Mutating an antibody Fv against a DUF3883 domain-containing protein

The binder covers a patch of strands, a glycine-rich loop and a neighbouring helix on its target, a DUF3883 domain-containing protein from the Telluria group. All structures and outcomes here are computed, not measured.

Target, possibly one domain of the protein: MMDSPEKFATSLISLALVRKGYTTSKEIRYGNGLRADLFAVGKIGDVEENFVVEVRAIPDHRSTPPKPDALRARYKAAFGVTVYLAFFVDKEDLLIVDDQLQKRMRFSDEQIRLEPISLQAAPRLDLTTS

Starting Fv: VH: DVQLQESGPSLVKPSQTLSLTCSVTGDSITSHLSSWIRKFPGNRLEYMGYVLDKEFISYNPSLKSRISITRDTSKNQYYLDLNSVTTEDTATYYCANTPRNYWGQGTLVTVSA VL: DIVLTQSPATLSVTPGNSVSLSCRASQSVSIGLHWYQQKSHESPRLLIKFKTVRESGIPSRFSGSGSGTDFTLSINSVETEDFGMYFCQQNYNDPYTFGGGTKLEIK

Modelled complex:
Amino acid sequence: MMDSPEKFATSLISLALVRKGYTTSKEIRYGNGLRADLFAVGKIGDVEENFVVEVRAIPDHRSTPPKPDALRARYKAAFGVTVYLAFFVDKEDLLIVDDQLQKRMRFSDEQIRLEPISLQAAPRLDLTTS
Amino acid sequence: DVQLQESGPSLVKPSQTLSLTCSVTGDSITSHLSSWIRKFPGNRLEYMGYVLDKEFISYNPSLKSRISITRDTSKNQYYLDLNSVTTEDTATYYCANTPRNYWGQGTLVTVSA
Amino acid sequence: DIVLTQSPATLSVTPGNSVSLSCRASQSVSIGLHWYQQKSHESPRLLIKFKTVRESGIPSRFSGSGSGTDFTLSINSVETEDFGMYFCQQNYNDPYTFGGGTKLEIK
């Protein structure tokens, strides 16, 4: 059982990326005091890519005003790499991710919602079904 | 393309303030870590400090109360002020956006009476 | 401050041979270790970021590896254009720091 919704969502994203051939590092510190949840390195075709994933928990889909463009810009300025956001909607047990991250994880065709996750049942989320 | 260019005096007298400007073109300075790095004679590099935004500013402790890095987003420029210089501050000064690969050409500043 | 110790200070090599440059950190910097090249009269150029990731446009003969404290830049089949200074740099903790450099020179 994960200690927080953010850590649980981070682990799901990391597992999906690893199944797609990425190497991931968790809890990456950048010396300006910012921390990212994941750093990923991998290839799509012949192109090597690297990116940060920052995961934020929000209480429900309407109550927290995360400003996605501003968050991406700040993290990109700090880390100097492509940044993807993921929001774990705590009260709805949903993971909403950037569509480019979804493509790397094989979610559905726009902002992706995962099945609600019960803490008493291990998640059976199929993040990488071929 | 993103370009950085240093400008300012090449000669400064001891005890004065060294003031340099980094002019950035091709992208907004708000999309970058605004940094100053210097190279001493003998090829030693020192990361002087950076500004990400008003909450995240870092200065090398060796330069503590002497250094200030400020920004003017309307001009897309950022600045180095180094107070009370001595001959030991003679170096080539670079503005840079690291770990990205954007560096100015460097400007040699000599501190001499 | 995190001290980065580079060795050797000077490395003489015949073009075509392979070399390894060492950078040791005084404490873990995780993957926050980067490698720069600086040739005479040029600005530094990023080679490897985040320990292992080759920057776009950098030849495949350059590679990075290591742990959280011991890092290696490898250059397979050194070319004459590779001679110059090499620096490691960490951005894991403030202040950011550079290593003392390794001079790669023709034997």
């Amino acid at each position: 059982m994960m200690d927080s919704p953010e850590k649980f969502a981070t682990s799901l994203i990391s597992l999906a990326l690893v199944r797609k051939g990425y190497t991931t590092s968790k809890e990456i510190r950048y010396g300006n005091g910012l921390r990212a949840d994941l750093f990923a390195v991998g290839k799509i075709g012949d192109v090597e890519e690297n990116f940060v994933v920052e995961v934020r928990a929000i209480p429900d889909h309407r109550s927290t005003p995360p400003k996605p463009d501003a968050l991406r810009a700040r993290y990109k300025a700090a880390f100097g790499v492509t940044v993807y956001l993921a929001f774990f909607v705590d009260k709805e047990d949903l993971l909403i991710v950037d569509d480019q991250l979804q493509k790397r994880m094989r979610f559905s065709d726009e902002q992706i919602r995962l099945e609600p996750i019960s803490l008493q049942a291990a998640p059976r989320l199929d993040l990488t079904t071929s | 393309d993103v370009q950085l260019q240093e400008s300012g005096p090449s000669l400064v007298k001891p005890s004065q303030t060294l003031s340099l400007t980094c002019s950035v073109t091709g992208d907004s300075i708000t999309s970058h870590l605004s940094s100053w790095i210097r190279k001493f004679p003998g090829n030693r590099l020192e990361y002087m400090g950076y500004v990400l935004d008003k909450e995240f500013i870092s200065y090398n402790p060796s330069l503590k109360s002497r250094i200030s890095i400020t920004r003017d987003t309307s001009k897309n420029q950022y600045y180095l002020d180094l107070n009370s210089v001595t001959t030991e501050d003679t170096a080539t000064y670079y503005c840079a956006n690291t770990p990205r690969n954007y560096w100015g050409q460097g400007t040699l500043v000599t501190v001499s009476a | 401050d995190i001290v980065l110790t580079q060795s050797p200070a000077t490395l003489s090599v015949t073009p075509g041979n392979s070399v390894s440059l060492s950078c040791r950190a005084s404490q873990s910097v995780s993957i926050g270790l980067h490698w720069y090249q600086q040739k005479s009269h040029e600005s530094p150029r990023l080679l490897i970021k985040f320990k292992t990731v080759r920057e776009s446009g950098i030849p495949s003969r350059f590679s990075g590896s290591g742990s959280g404290t011991d890092f290696t830049l490898s250059i397979n089949s050194v070319e004459t254009e590779d001679f110059g200074m090499y620096f490691c740099q960490q951005n894991y903790n403030d202040p950011y720091t550079f290593g003392g450099g390794t001079k790669l020179e023709i034997k």

Numbering runs sequentially along each chain, without an antibody numbering scheme. Binder residues are marked VH or VL; all others are the target's. Each design is built on, and compared with, the best so far, called the template.

1. Gain, loss or no change from VH L33Y with VH E55R? Result: a large predicted loss. VH L33 in CDR-H1 only grazes target A77, while VH E55 in CDR-H2 forms a salt bridge with R74. The variant has no reliable pose. Tyrosine may crowd the helix and arginine may repel R74, but their effects cannot be separated.

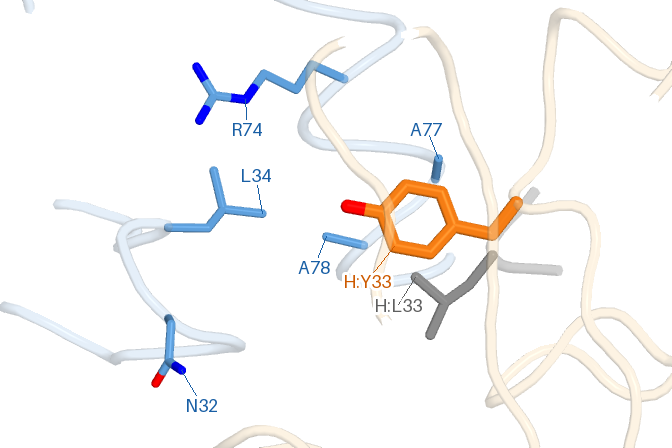
VH L33Y near target R74, A77 and A78, with the old side chain gray, the new one orange and target residues blue. The close-ups each come from a single predicted structure, whose polar contacts are dashed; some don't hold up in repeat predictions, and the text doesn't count them.

2. Does VH L33Y with VH E55D weaken binding? Result: yes, greatly, in the prediction. Aspartate keeps the negative charge facing R74, yet again no dependable pose emerges. Suspicion falls on the shared tyrosine, though the shorter acid could also fall short of R74.

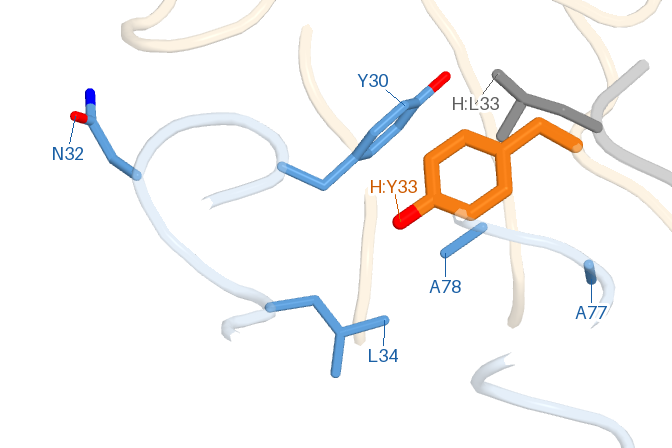
VH L33Y near target Y30, A77 and A78.

3. Suppose you are considering ordering VH H32V with VL V53S: does it bind better or worse than the template? Result: worse; predicted binding drops. VH H32 merely brushes A77, whereas VL V53 in CDR-L2 rests on strand residues F39, V41 and N50. The new pose is uncertain, but small, polar serine plausibly covers this largely hydrophobic patch less well.

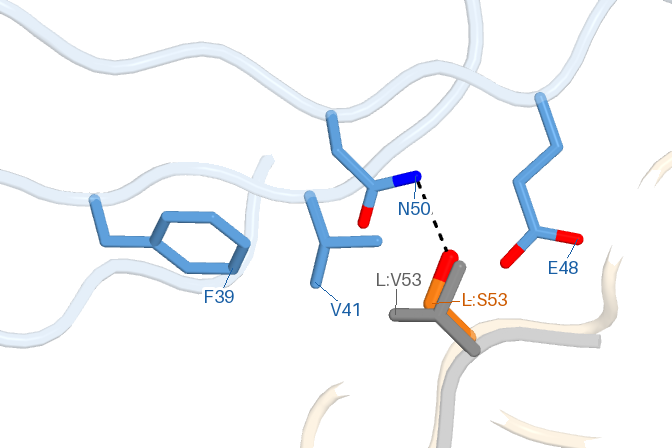
VL V53S near target F39, V41 and N50.

4. Can you tell whether VH D53G with VL D94E improves or worsens binding? Result: it sharply worsens predicted binding. VH D53 in CDR-H2 makes a salt bridge with R74, and VL D94 in CDR-L3 lies against G31. The variant cannot be placed with confidence. Glycine removes the charge, and the longer glutamate may fit the target loop poorly.

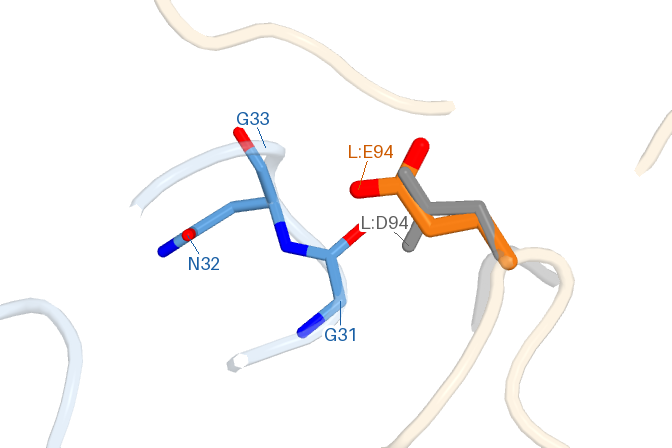
VL D94E near target G31, N32 and G33, with the variant laid onto the earlier pose.

5. Is VH D53Y deleterious to binding? Result: yes, severely so in the model. No trustworthy pose remains, and this time a lone mutation is responsible. Losing the salt bridge to R74 is the likely cause, perhaps compounded by the ring's bulk.

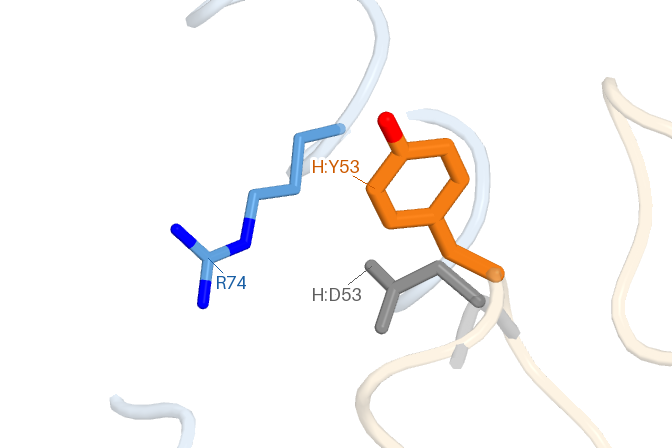
VH D53Y near target R74.

6. Gain, loss or no change from VH L33W with VH D53P? Result: a large computed loss, with no convincing pose. Tryptophan adds bulk where leucine skims A77, while proline removes the acid facing R74 and constrains the backbone. Either could be enough.

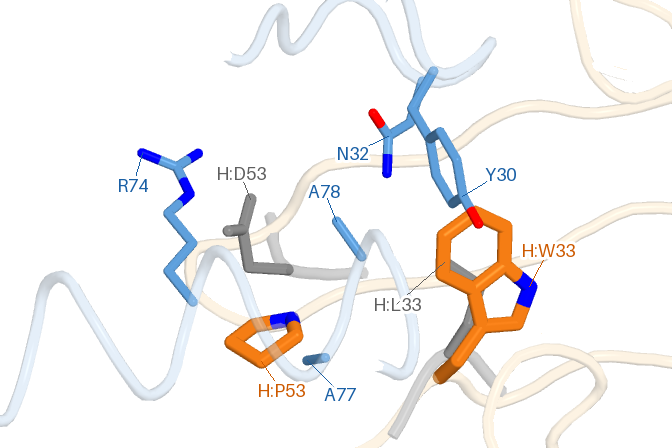
VH L33W and D53P near target R74, A77 and A78, with the variant laid onto the earlier pose.

7. Does VL V29I weaken binding? Result: no, it is predicted to strengthen it, and this becomes the template. Neither residue touches the target steadily, so contacts do not explain the gain. The extra methyl group might help support CDR-L1.

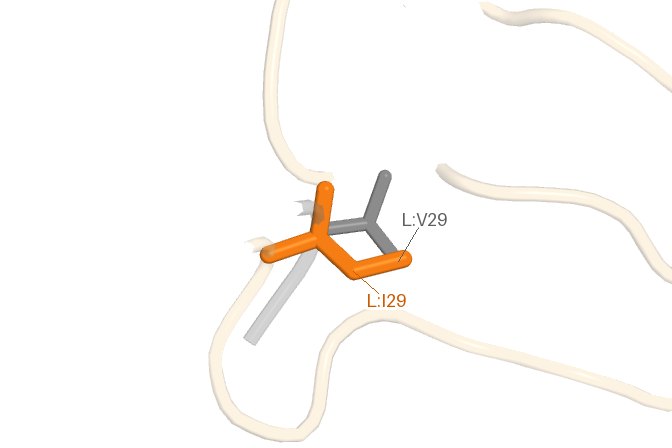
VL V29I, with no target residue close enough to draw.

8. Would VH F56Y with VL S30N bind better or worse than the template? Result: better; modelled binding improves, and both mutations are kept. VH F56 in CDR-H2 lies against G33, L34 and R74; tyrosine instead packs against N32 and G33 and hydrogen-bonds to their backbone. At VL 30, serine has no lasting contact, but asparagine reaches the K26 backbone. Exposed backbone suits such polar groups, so both may contribute.

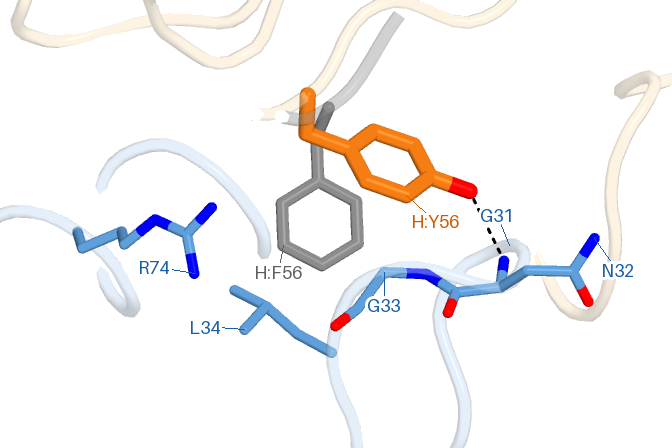
VH F56Y near target N32, G33, L34 and R74.

9. Does VH S31R with VH L52I improve or worsen binding? Result: it worsens predicted binding. VH L52 touches R74, A77 and A78 on the helix, but isoleucine keeps only A78, perhaps because it branches nearer the backbone. The arginine at VH 31 just grazes A77. VH Y56 loses its bond to N32; its new packing on L34 and R74, and a restored salt bridge from VH E55, apparently do not compensate.

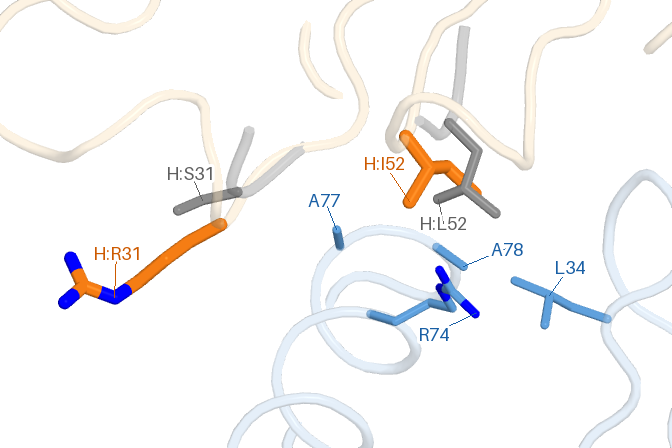
VH L52I and S31R near target R74, A77 and A78.

10. Is VL F50I with VL V53T deleterious? Result: yes, the predicted loss is large, and the pose becomes unreliable. In CDR-L2, VL F50 packs against Y30 and F39, and VL V53 against F39, V41 and N50. Removing the ring and adding a hydroxyl probably spoils this hydrophobic cover.

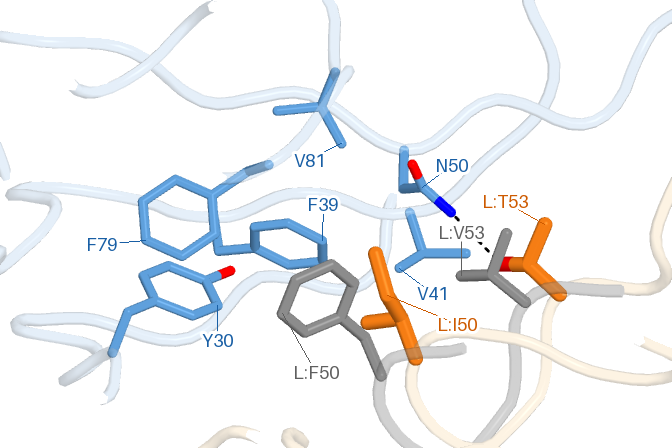
VL F50I and V53T near target Y30, F39, V41 and N50.

11. Gain, loss or no change from VH D53E with VH Y56S? Result: a predicted loss. Glutamate preserves the salt bridge to R74, but serine gives up tyrosine's packing and hydrogen bonds at N32 and G33. VH Y50 picks up a bond to the N32 backbone, while VH R100 loses its bond to the K76 backbone. Either mutation could carry the cost.

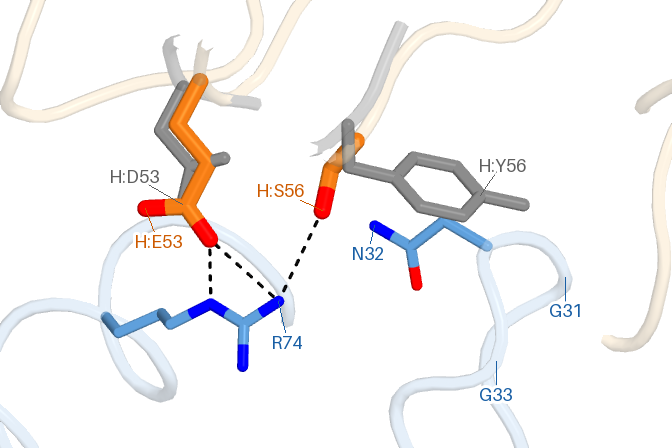
VH Y56S and D53E near target N32, G33 and R74.

12. Does VH H32N with VL Y92N weaken binding? Result: no, computed binding strengthens, and both enter the template. VH 32 still only brushes A77. VL 92 keeps its packing on R29 and trades a backbone hydrogen bond with G31 for one with R29. VH P99 gains packing on Y30 and A78, and VL Y96 on G31, although VH Y56 and VH R100 lose bonds to N32 and K76. The gain may reflect a resettled interface.

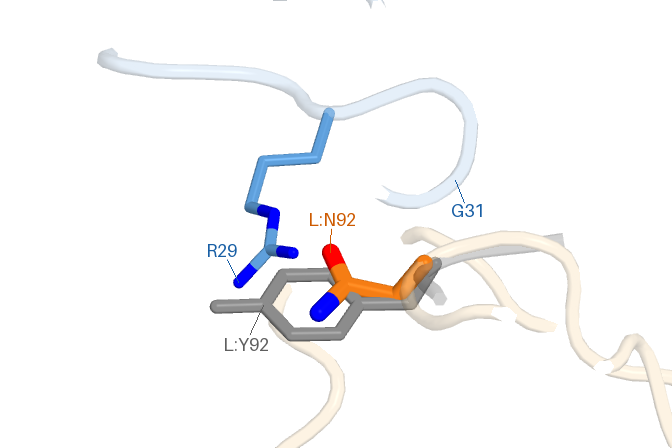
VL Y92N near target R29 and G31.

13. If you ordered VH R100W with VL R54G, should you expect better or worse binding? Result: worse, by prediction. Both arginines are peripheral, VH R100 near K76 and G80, VL R54 near E48. Tryptophan scarcely reaches Y30, and glycine makes no stable contact. The cost may be indirect: VH P99 in CDR-H3 slips from Y30 and A78 to G80, and VL D94 stops packing on N32.

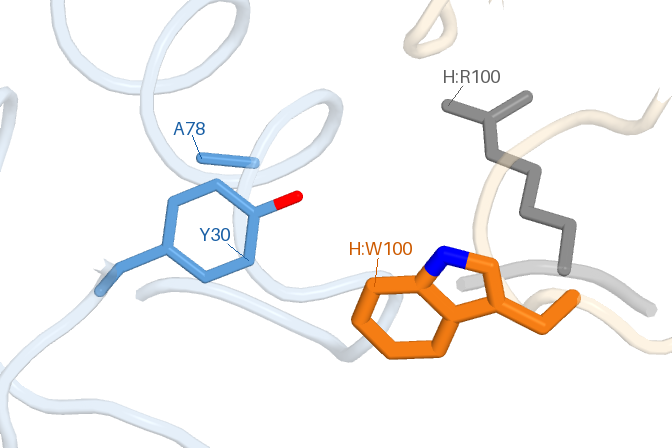
VH R100W near target Y30 and A78, with the old binder laid onto the new pose.

14. Does VH Y50W with VL F50G improve or worsen binding? Result: modelled binding is far worse, with no credible pose. VH Y50 lightly touches Y30 and G31, while VL F50 now rests on F39 and F79. Glycine would leave that aromatic patch bare, a likely cost, although tryptophan could also crowd the loop.

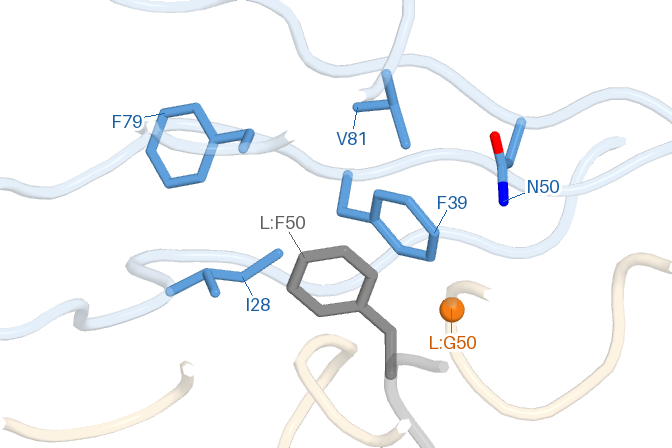
VL F50G near target I28, F39 and F79.

15. Is VL N91S with VL Y96L deleterious? Result: no, it is predicted to be advantageous, and both are carried forward. Serine retains asparagine's packing on Y30 and its backbone hydrogen bond with G31. Leucine keeps Y30 but releases G31, and VH L33 now packs against A78. Smaller CDR-L3 side chains may let the target sit more snugly.

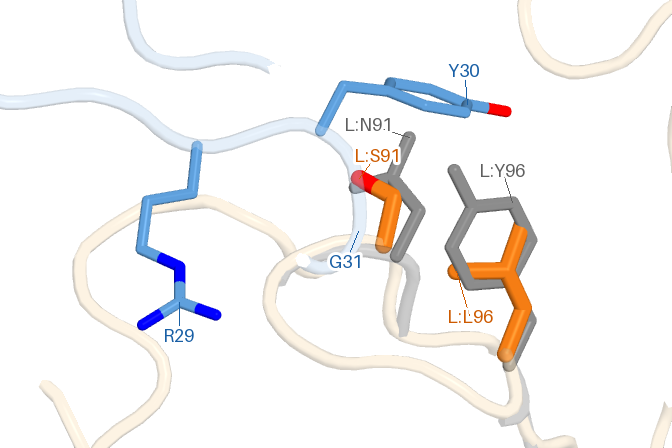
VL N91S and Y96L near target R29, Y30 and G31.

16. Gain, loss or no change from VH Y50L with VH Y56S? Result: essentially no predicted change, so the template stays. VH 50 loses its packing on Y30, and VH 56 exchanges its contacts with N32 and G33 for a hydrogen bond to R74. VH L52 gains A77, while VH L33 leaves A78 and VL N92 stops packing on R29. The trades may balance, so tyrosine at VH 56 looks replaceable in this setting.

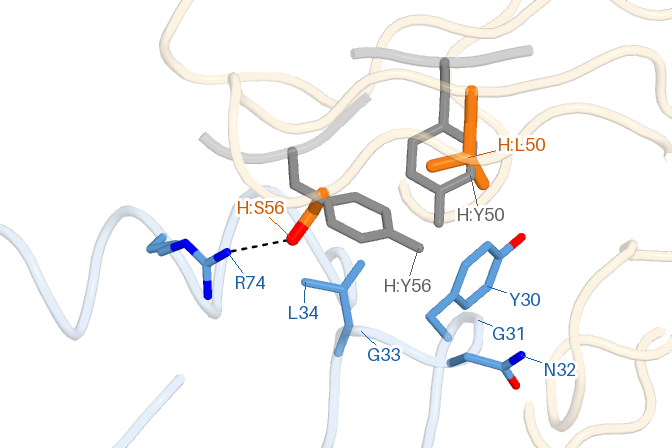
VH Y56S and Y50L near target Y30, N32, G33 and R74.

17. Does VH T98V weaken binding? Result: no, predicted binding looks unaffected, and the mutation is not kept. This CDR-H3 threonine only skims Y30, and the similarly sized valine makes no steady contact, so little seems at stake.

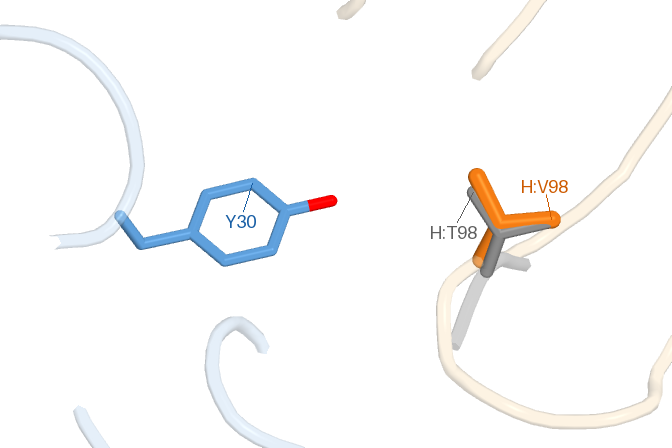
VH T98V near target Y30.

Design 15 is the best overall, with a confidently modelled interface and predicted binding far better than the start. It carries VH H32N and F56Y, and VL V29I, S30N, N91S, Y92N and Y96L.

Final sequence: VH: DVQLQESGPSLVKPSQTLSLTCSVTGDSITSNLSSWIRKFPGNRLEYMGYVLDKEYISYNPSLKSRISITRDTSKNQYYLDLNSVTTEDTATYYCANTPRNYWGQGTLVTVSA VL: DIVLTQSPATLSVTPGNSVSLSCRASQSINIGLHWYQQKSHESPRLLIKFKTVRESGIPSRFSGSGSGTDFTLSINSVETEDFGMYFCQQSNNDPLTFGGGTKLEIK

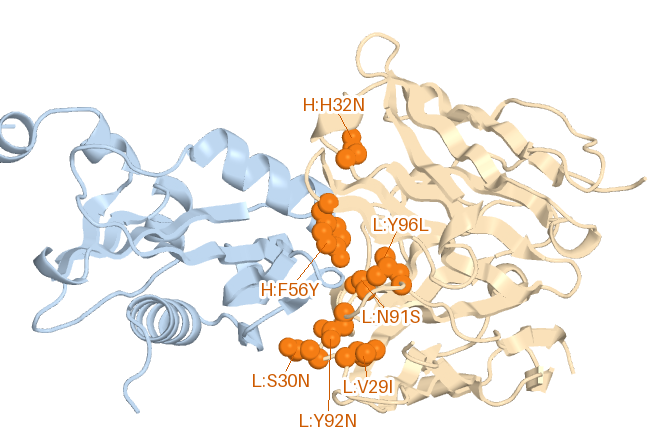
The final complex, with the target pale blue, the binder pale orange and side chains that differ from the start as orange spheres.

What does this target want? The predictions favor an acid at VH 53 facing R74, with leucines at VH 33 and VH 52 against the helix at A78. Over F39 they favor hydrophobic cover from VL I31, an aromatic VL F50 and VL V53. Target Y30 is surrounded by VH L33, Y50 and P99 and by VL S91 and L96. The backbone from K26 to G33 suits hydrogen-bonding partners: VL N30, S91, N92 and D94, and optionally VH Y56.

The predictions argue against removing the VH 53 acid, putting large rings at VH 33, shrinking VL F50 or making VL V53 polar. Apart from VH D53Y, those warnings rest on paired mutations, so the individual blame is inferred.